# Side-chain preferences of a nanobody against a CENP-V/GFA domain protein

The site studied here, on a CENP-V/GFA domain-containing protein from the Leotiomyceta fungi, posed a mixed chemical problem. Nonpolar side chains on its strands lay alongside a loop offering an aromatic ring, prolines and backbone groups, with acidic and basic residues nearby. A binder had to cover the nonpolar surface while accommodating these polar groups.

Target sequence: MSEGGCFCGKVRYSISGEPVTTALCHCLDCRKISGSTYSTNMLVKEDDFKVLSGNAKTISKTADSNKTITSHFCGDCGSTMWRDGPTFPGLKILKVGTLDDVDALAKAKPTVELFAPTRVEWVNEIPGAAQKQTMS

Starting nanobody (VHH): QVQLVESGGGLVQAGDSLRLSCAASGRTSSIFFMGWFRQAPGKERERVASIMTVTGRTDYADSVKGRFTISRDNAKRTLYLQMNTLKPEDTAVYYCAALDLLFDLYWGQGTQVTVSS

Predicted starting complex, target first:
Amino acid sequence: MSEGGCFCGKVRYSISGEPVTTALCHCLDCRKISGSTYSTNMLVKEDDFKVLSGNAKTISKTADSNKTITSHFCGDCGSTMWRDGPTFPGLKILKVGTLDDVDALAKAKPTVELFAPTRVEWVNEIPGAAQKQTMS
Amino acid sequence: QVQLVESGGGLVQAGDSLRLSCAASGRTSSIFFMGWFRQAPGKERERVASIMTVTGRTDYADSVKGRFTISRDNAKRTLYLQMNTLKPEDTAVYYCAALDLLFDLYWGQGTQVTVSS
């Protein structure tokens, strides 16, 4: 079991078990959401995910399939902690950098990079990771 | 290295039911998402129904909610789409899709469903 939360500590969560998979996403939405070059994500089953305290605020965006994707963030400090939606029902798209373990990112080497053609030129590929043009 | 083969399409009257099947073979143990998509002439392919094989959670397009049911038989490695109360606007080629843990997306060849009024 691992714990994490937002920068200010008001929203806290836990995860248990193993993630379904771990991925980098180079898409432009992930750049805006993270304020960074890409997002680092664990896909976690909803039954393995629990909010321990606080209430995340939400913002939703409608994808081309007319399905929403919802970002869950702290309304006080702005940290985005997970996303979910009907495209992957029953899964949480956890932002690995919000886990408390200082080694969480080192332990979560992604096996796939999504939207790889959008990768910023000065960012190298992860050796051995599958390189996808889009989400698929 | 996943192969998907659809069956069960055909020509039916409005109000009829059909059941589509999608047989999966190959390295199916790494599949975490399966779904049914459809494409009508001159239109974009759209998701009809999906299932997360790791959680059993399902999702449906608004246009088919209450009429279509997705289900899966793990032992037979088969995905089903039960289509009830069919309408002429459901006429399309229906495709089975699967997504593995490396986000490789696999498609079947499709099966035609035609609903006459």

All structures and effects were computed by a predictive model, and none was confirmed by experiment. Residues were numbered sequentially along each chain, without an antibody numbering scheme. Each step applied mutations to the reference, the best design up to that point, and was compared with it.

## The strand at target Val20 and the loop around target Phe88

In step 1, Leu101Ile in CDR3 was predicted to improve binding and entered the reference. Leucine had contacted target Val20 and formed a backbone hydrogen bond with target Thr21. Isoleucine kept both and also rested against Thr21, while binder Val54 gained contact with target Lys45. A closer fit along the strand may have explained the gain.

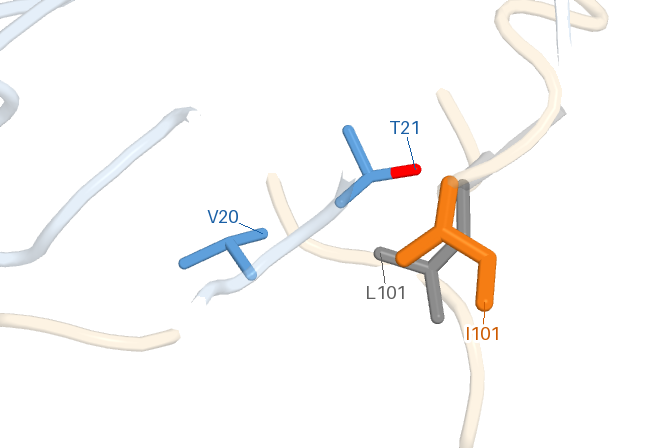
Leu101Ile beside target Val20 and Thr21, with the old side chain in gray, the new one in orange and target residues in blue. Throughout, dashed lines are the polar contacts of just the one model drawn; the text counts only contacts that most of the models share.

Step 2 combined Phe33Met+Thr55Asn, in CDR1 and CDR2, and was predicted to be advantageous. Phe33 had only grazed target Thr87, whereas the flexible methionine reached the ring of target Phe88. Thr55 had lain against target Lys45 and Gly90; asparagine instead hydrogen-bonded to the Gly90 backbone. Binder Val54 also gained contact with target Val20. Both mutations were carried forward, although their contributions could not be separated.

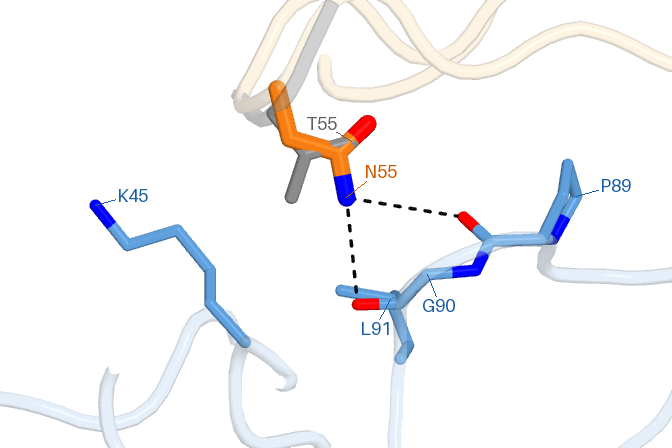
Thr55Asn with target Lys45, Pro89, Gly90 and Leu91.

With Ser50Val in CDR2, step 3 was predicted to bind more tightly and became the reference. Serine had made no consistent contact, while valine set a nonpolar surface against target Pro89. The binder's framework residue Arg47 also came to lie against target Thr87 and hydrogen-bonded to the backbone of Pro86 and Thr87. The benefit plausibly reflected better seating of this whole loop.

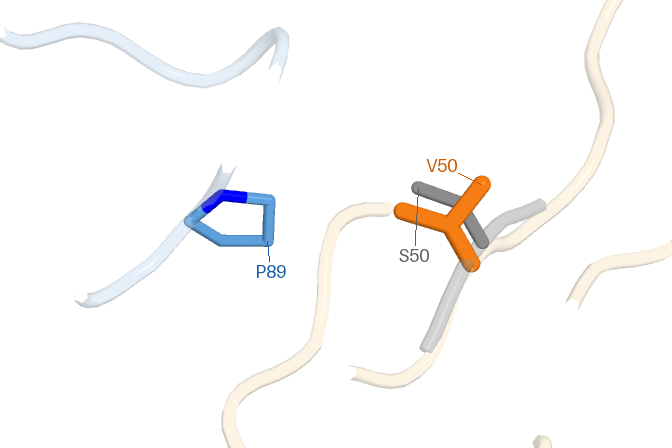
Ser50Val beside target Pro89.

## The CDR3 and CDR2 contact surfaces

Step 4, Leu102Asn in CDR3, left predicted binding essentially unchanged and was not adopted. Leucine had rested on target Thr111, whereas asparagine only brushed target Thr111, Val112, Ala130 and Lys132. The leucine contact therefore seemed to contribute little.

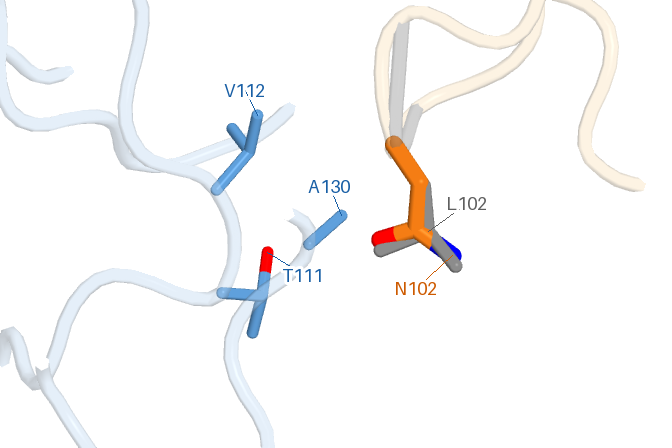
Leu102Asn with target Thr111, Val112 and Ala130.

Arg57Lys+Phe103Leu, in step 5, was predicted to impair binding and was discarded. In CDR2, Arg57 had formed salt bridges with target Glu46 and Asp47; lysine kept only the first, though it still lay against target Pro89 and Gly90. In CDR3, Phe103 had contacted target Leu43, Phe88, Val112, Leu114, Lys132 and Met135, of which leucine retained only Val112 and Leu114. Binder Ile101 also lost its packing against target Val20 and Thr21. This step alone could not apportion the loss.

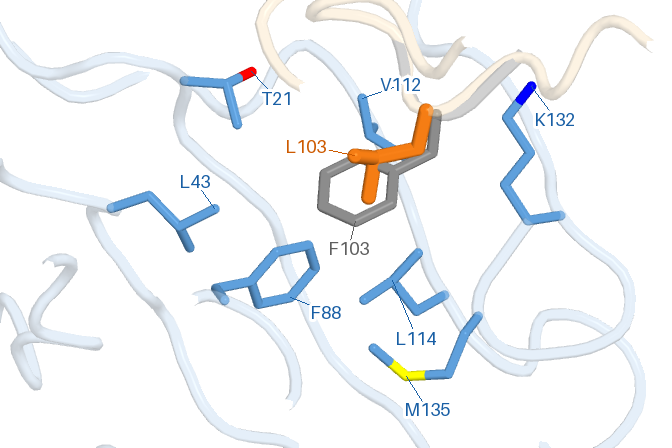
Phe103Leu with target Thr21, Leu43, Phe88, Val112, Leu114, Lys132 and Met135.

In step 6, Asp59Glu+Ile101Lys was predicted to be tolerated, and the reference stayed in place. Glutamate in CDR2 contacted target Pro86 and Pro89, as aspartate had. Lysine preserved the contacts with target Val20 and Thr21, perhaps through its aliphatic stem, and kept the backbone hydrogen bond, which needs no particular side chain.

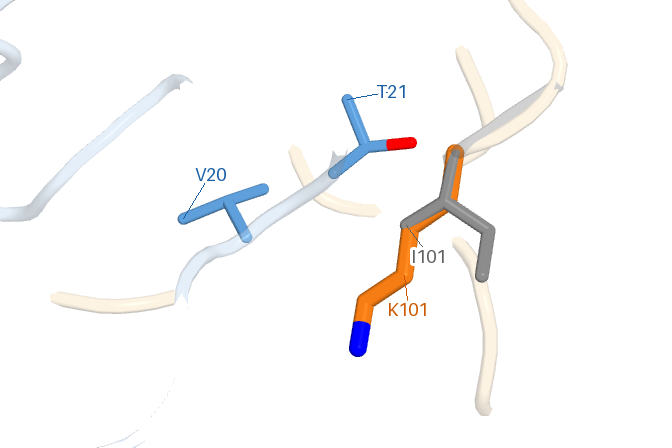
Ile101Lys beside target Val20 and Thr21.

Leu105Val in CDR3, tested in step 7, scored level with the reference and was not retained. Both residues touched only target Ser136, at the end of the chain, where a smaller nonpolar side chain apparently sufficed.

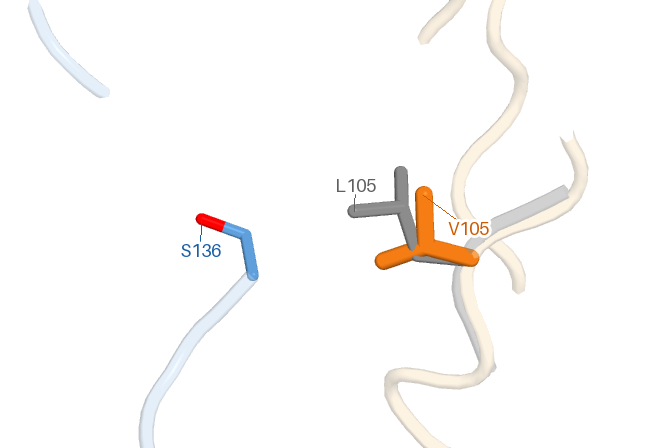
Leu105Val beside target Ser136.

Step 8 introduced Met52Ser+Arg57Gly in CDR2, and predicted binding was reduced. Met52 had covered target Phe88, Pro89 and Leu91, but serine made only glancing contact with the last two. Glycine gave up the salt bridges to target Glu46 and Asp47 and scarcely reached Pro89 and Gly90. New contacts of binder Met33 and Asn55 with this target loop did not compensate. Lost nonpolar cover, lost charge pairing or both could have been responsible, and the pair was dropped.

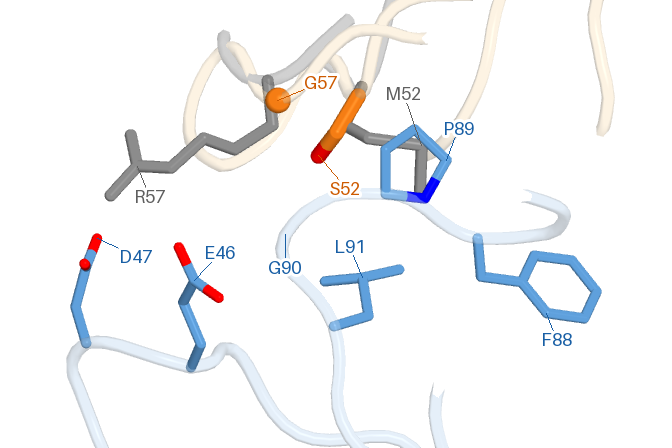
Met52Ser+Arg57Gly with target Glu46, Asp47, Phe88, Pro89, Gly90 and Leu91.

Val54Asp+Phe103Ser, in step 9, was predicted to be severely damaging and was rejected. The nanobody could not be placed reliably, so the new contacts were unknown. In the reference, Val54 in CDR2 had touched target Val20 and Lys45, and Phe103 had occupied the largely nonpolar patch around target Val112 and Leu114. Making both positions polar probably removed too much hydrophobic contact.

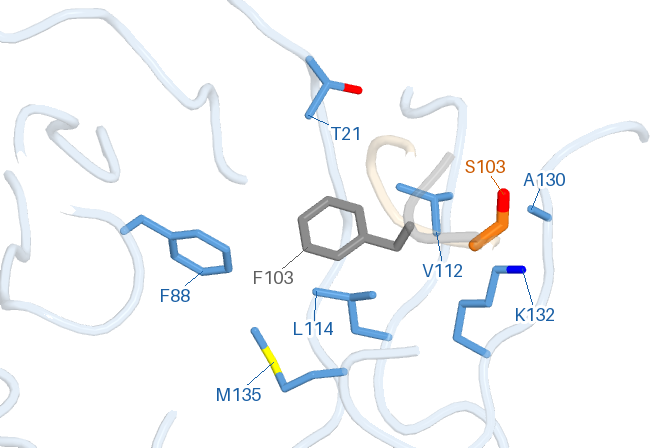
Phe103Ser, with the variant superposed on the reference pose, among target Thr21, Phe88, Val112, Leu114, Ala130, Lys132 and Met135.

## CDR3 between target Thr21 and Lys132

For Asp104Asn in step 10, predicted binding was about the same, and the aspartate was kept. Its salt bridge with target Lys132 became a hydrogen bond to the same residue, suggesting that a neutral polar partner served this lysine about as well as a charged one.

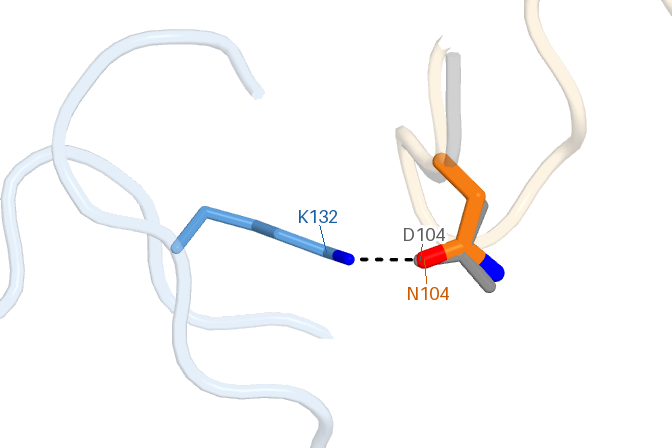
Asp104Asn beside target Lys132.

Step 11, Ile101Thr, was predicted to be tolerated but did not displace the reference. Threonine reproduced the contacts with target Val20 and Thr21, including the backbone hydrogen bond. Isoleucine, lysine and threonine all lay against Thr21, as the original leucine had not, so fit along the strand appeared to matter more than hydrophobicity.

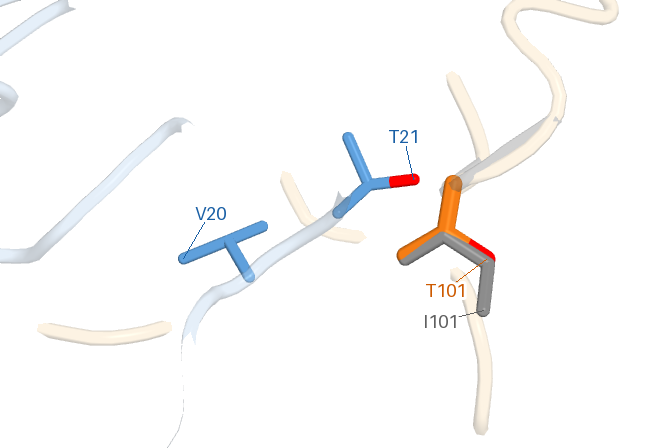
Ile101Thr beside target Val20 and Thr21.

In step 12, Ile101Asn+Phe103Ile scored far below the reference and was set aside. No dependable binding geometry emerged. Ile101 had lain along target Val20 and Thr21, and Phe103 had spanned the patch from target Phe88 to Met135. Because position 101 had accepted other polar residues, loss of the ring was the likelier cause, but neither mutation was tested alone.

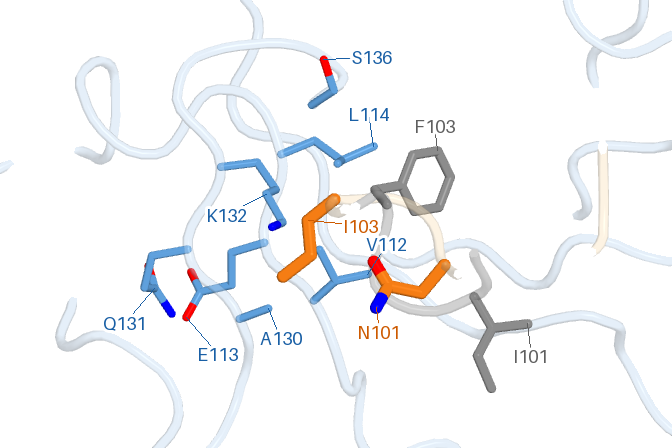
Ile101Asn+Phe103Ile, with the variant superposed on the reference pose, near target Val112, Glu113, Leu114, Ala130, Gln131, Lys132 and Ser136.

Phe103Leu on its own, in step 13, was predicted to bind more weakly and was not kept. Leucine again held target Val112 and Leu114 but lost Leu43, Phe88, Lys132 and Met135. Binder Ile101 lost its packing on target Val20 and Thr21, and binder Leu102 exchanged its contact with target Thr111 for a backbone hydrogen bond to Lys132. The broad ring thus seemed both to fill the patch and to position its CDR3 neighbors. This mutation could by itself have accounted for step 5, leaving the effect of Arg57Lys unresolved.

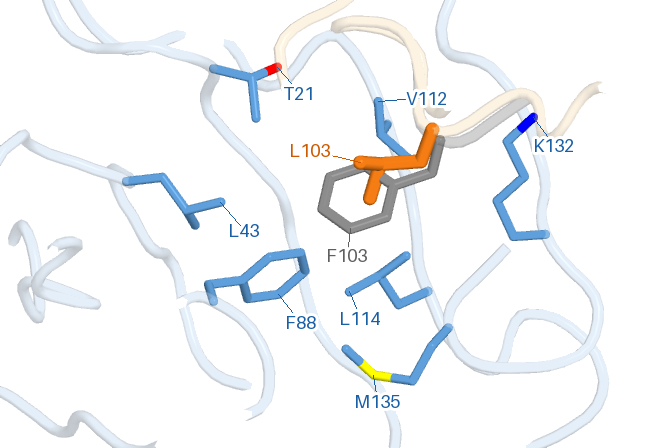
Phe103Leu with target Thr21, Leu43, Phe88, Val112, Leu114, Lys132 and Met135.

Step 14, Phe103Gly, was predicted to impair binding severely and was rejected. The model found no trustworthy arrangement of the complex. Glycine had no side chain to offer the patch that phenylalanine had filled and probably made the loop more flexible. So large a loss from a single mutation pointed to Phe103 as an anchor.

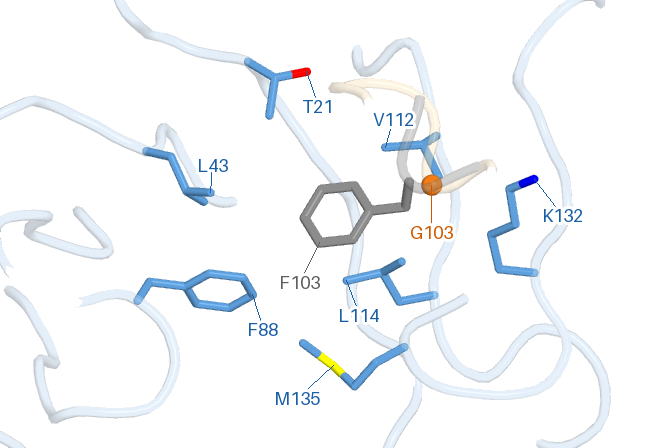
Phe103Gly, with the variant superposed on the reference pose, among target Thr21, Leu43, Phe88, Val112, Leu114, Lys132 and Met135.

## The flanks of the target loop from Pro86 to Gly90

With Val50Arg+Leu105His in step 15, predicted binding was sharply reduced, and the pair was discarded. Histidine touched target Ser136 as leucine had. Arginine lost valine's contact with target Pro89 and hydrogen-bonded to the Thr87 backbone, bringing its positive charge near target Lys67. Binder Arg47, which had also been near that lysine, moved away and lost its hydrogen bonds to target Pro86 and Thr87. These changes implicated the bulky cation at position 50, although a contribution from histidine could not be excluded.

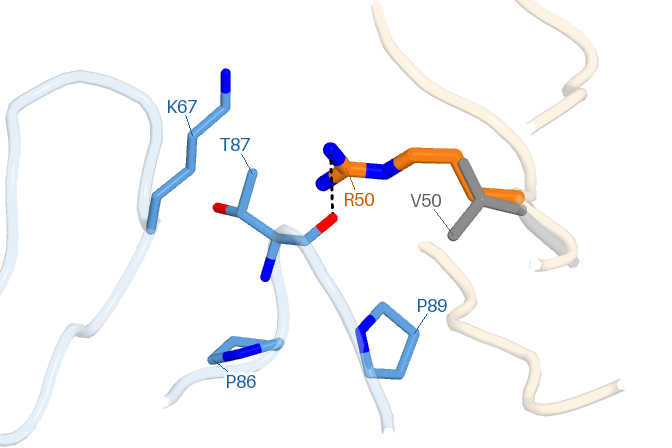
Val50Arg with target Lys67, Pro86, Thr87 and Pro89.

Asn55Leu, in step 16, scored below the reference and was not adopted. Leucine lay against target Lys45, but its side chain could not replace asparagine's hydrogen bond to the target Gly90 backbone. Binder Val54 also lost contact with target Val20. The polar link to the loop appeared to be worth more than the added nonpolar contact.

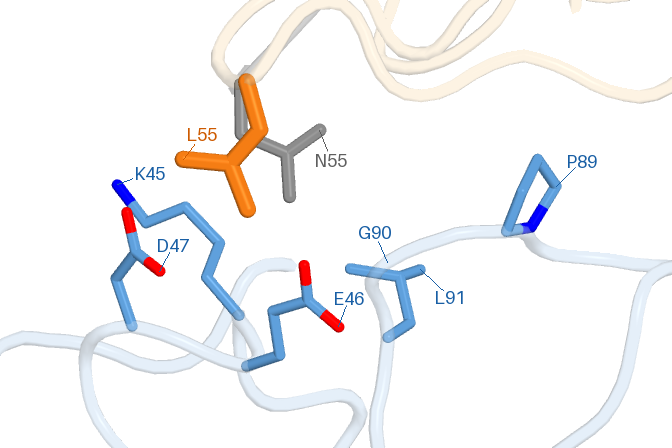
Asn55Leu with target Lys45, Glu46, Asp47, Pro89, Gly90 and Leu91.

In step 17, Asn55Leu+Asp59Ser was predicted to bind much more weakly and was also dropped. Leucine contacted target Lys45 and Asp47, and both the Gly90 hydrogen bond and binder Val54's contact with target Val20 were again lost. Serine kept aspartate's contacts with target Pro86 and Pro89 and added a hydrogen bond to the Pro86 backbone. Comparison with step 16 suggested an extra cost from Asp59Ser in this background, which the contacts did not explain.

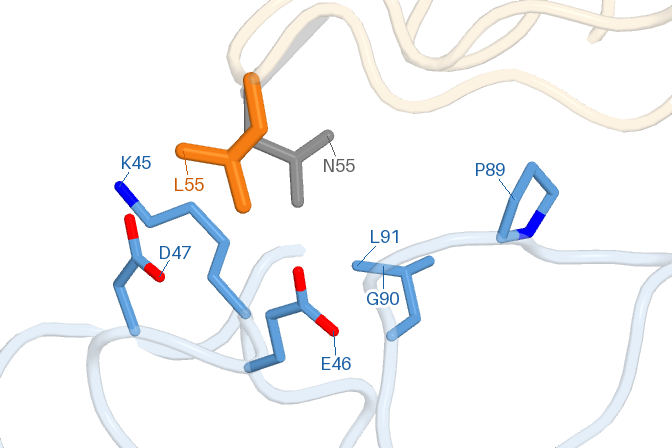
Asn55Leu in the double mutant, with target Lys45, Glu46, Asp47, Pro89, Gly90 and Leu91.

## The interface as a whole

The best design was the reference established in step 3, carrying Phe33Met+Ser50Val+Thr55Asn+Leu101Ile. It scored far above the starting nanobody, and its interface was predicted with confidence.

Final sequence: QVQLVESGGGLVQAGDSLRLSCAASGRTSSIFMMGWFRQAPGKERERVAVIMTVNGRTDYADSVKGRFTISRDNAKRTLYLQMNTLKPEDTAVYYCAALDILFDLYWGQGTQVTVSS

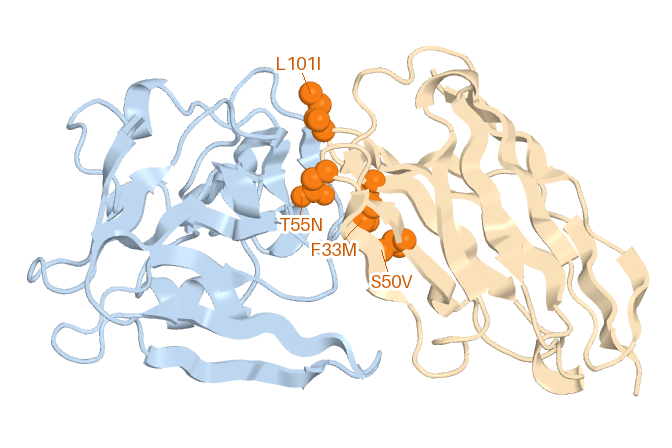
The final complex, with the target in pale blue, the binder in pale orange and side chains differing from the start as orange spheres.

The predictions most clearly favored a large aromatic side chain at binder position 103, spanning target Leu43, Phe88, Val112, Leu114 and Met135. Every variant that replaced this phenylalanine scored lower. They also favored nonpolar cover around target Phe88 and Pro89, supplied by binder Phe32, Met33, Val50 and Met52, although only the valine's benefit was isolated. Asparagine at binder position 55, hydrogen-bonded to target Gly90, was preferred to leucine. Binder Val54, Arg57 and an acidic residue at position 59 were worth retaining, on the weaker evidence of paired mutations.

Binder position 101 kept its backbone hydrogen bond to target Thr21 with isoleucine, threonine or lysine, and positions 102, 104 and 105 accepted asparagine, asparagine and valine, respectively. The predictions argued against shrinking residue 103 or losing the hydrogen bond at 55 and, more tentatively, against trimming Met52 and Arg57 together or placing a large cation at position 50 near target Lys67.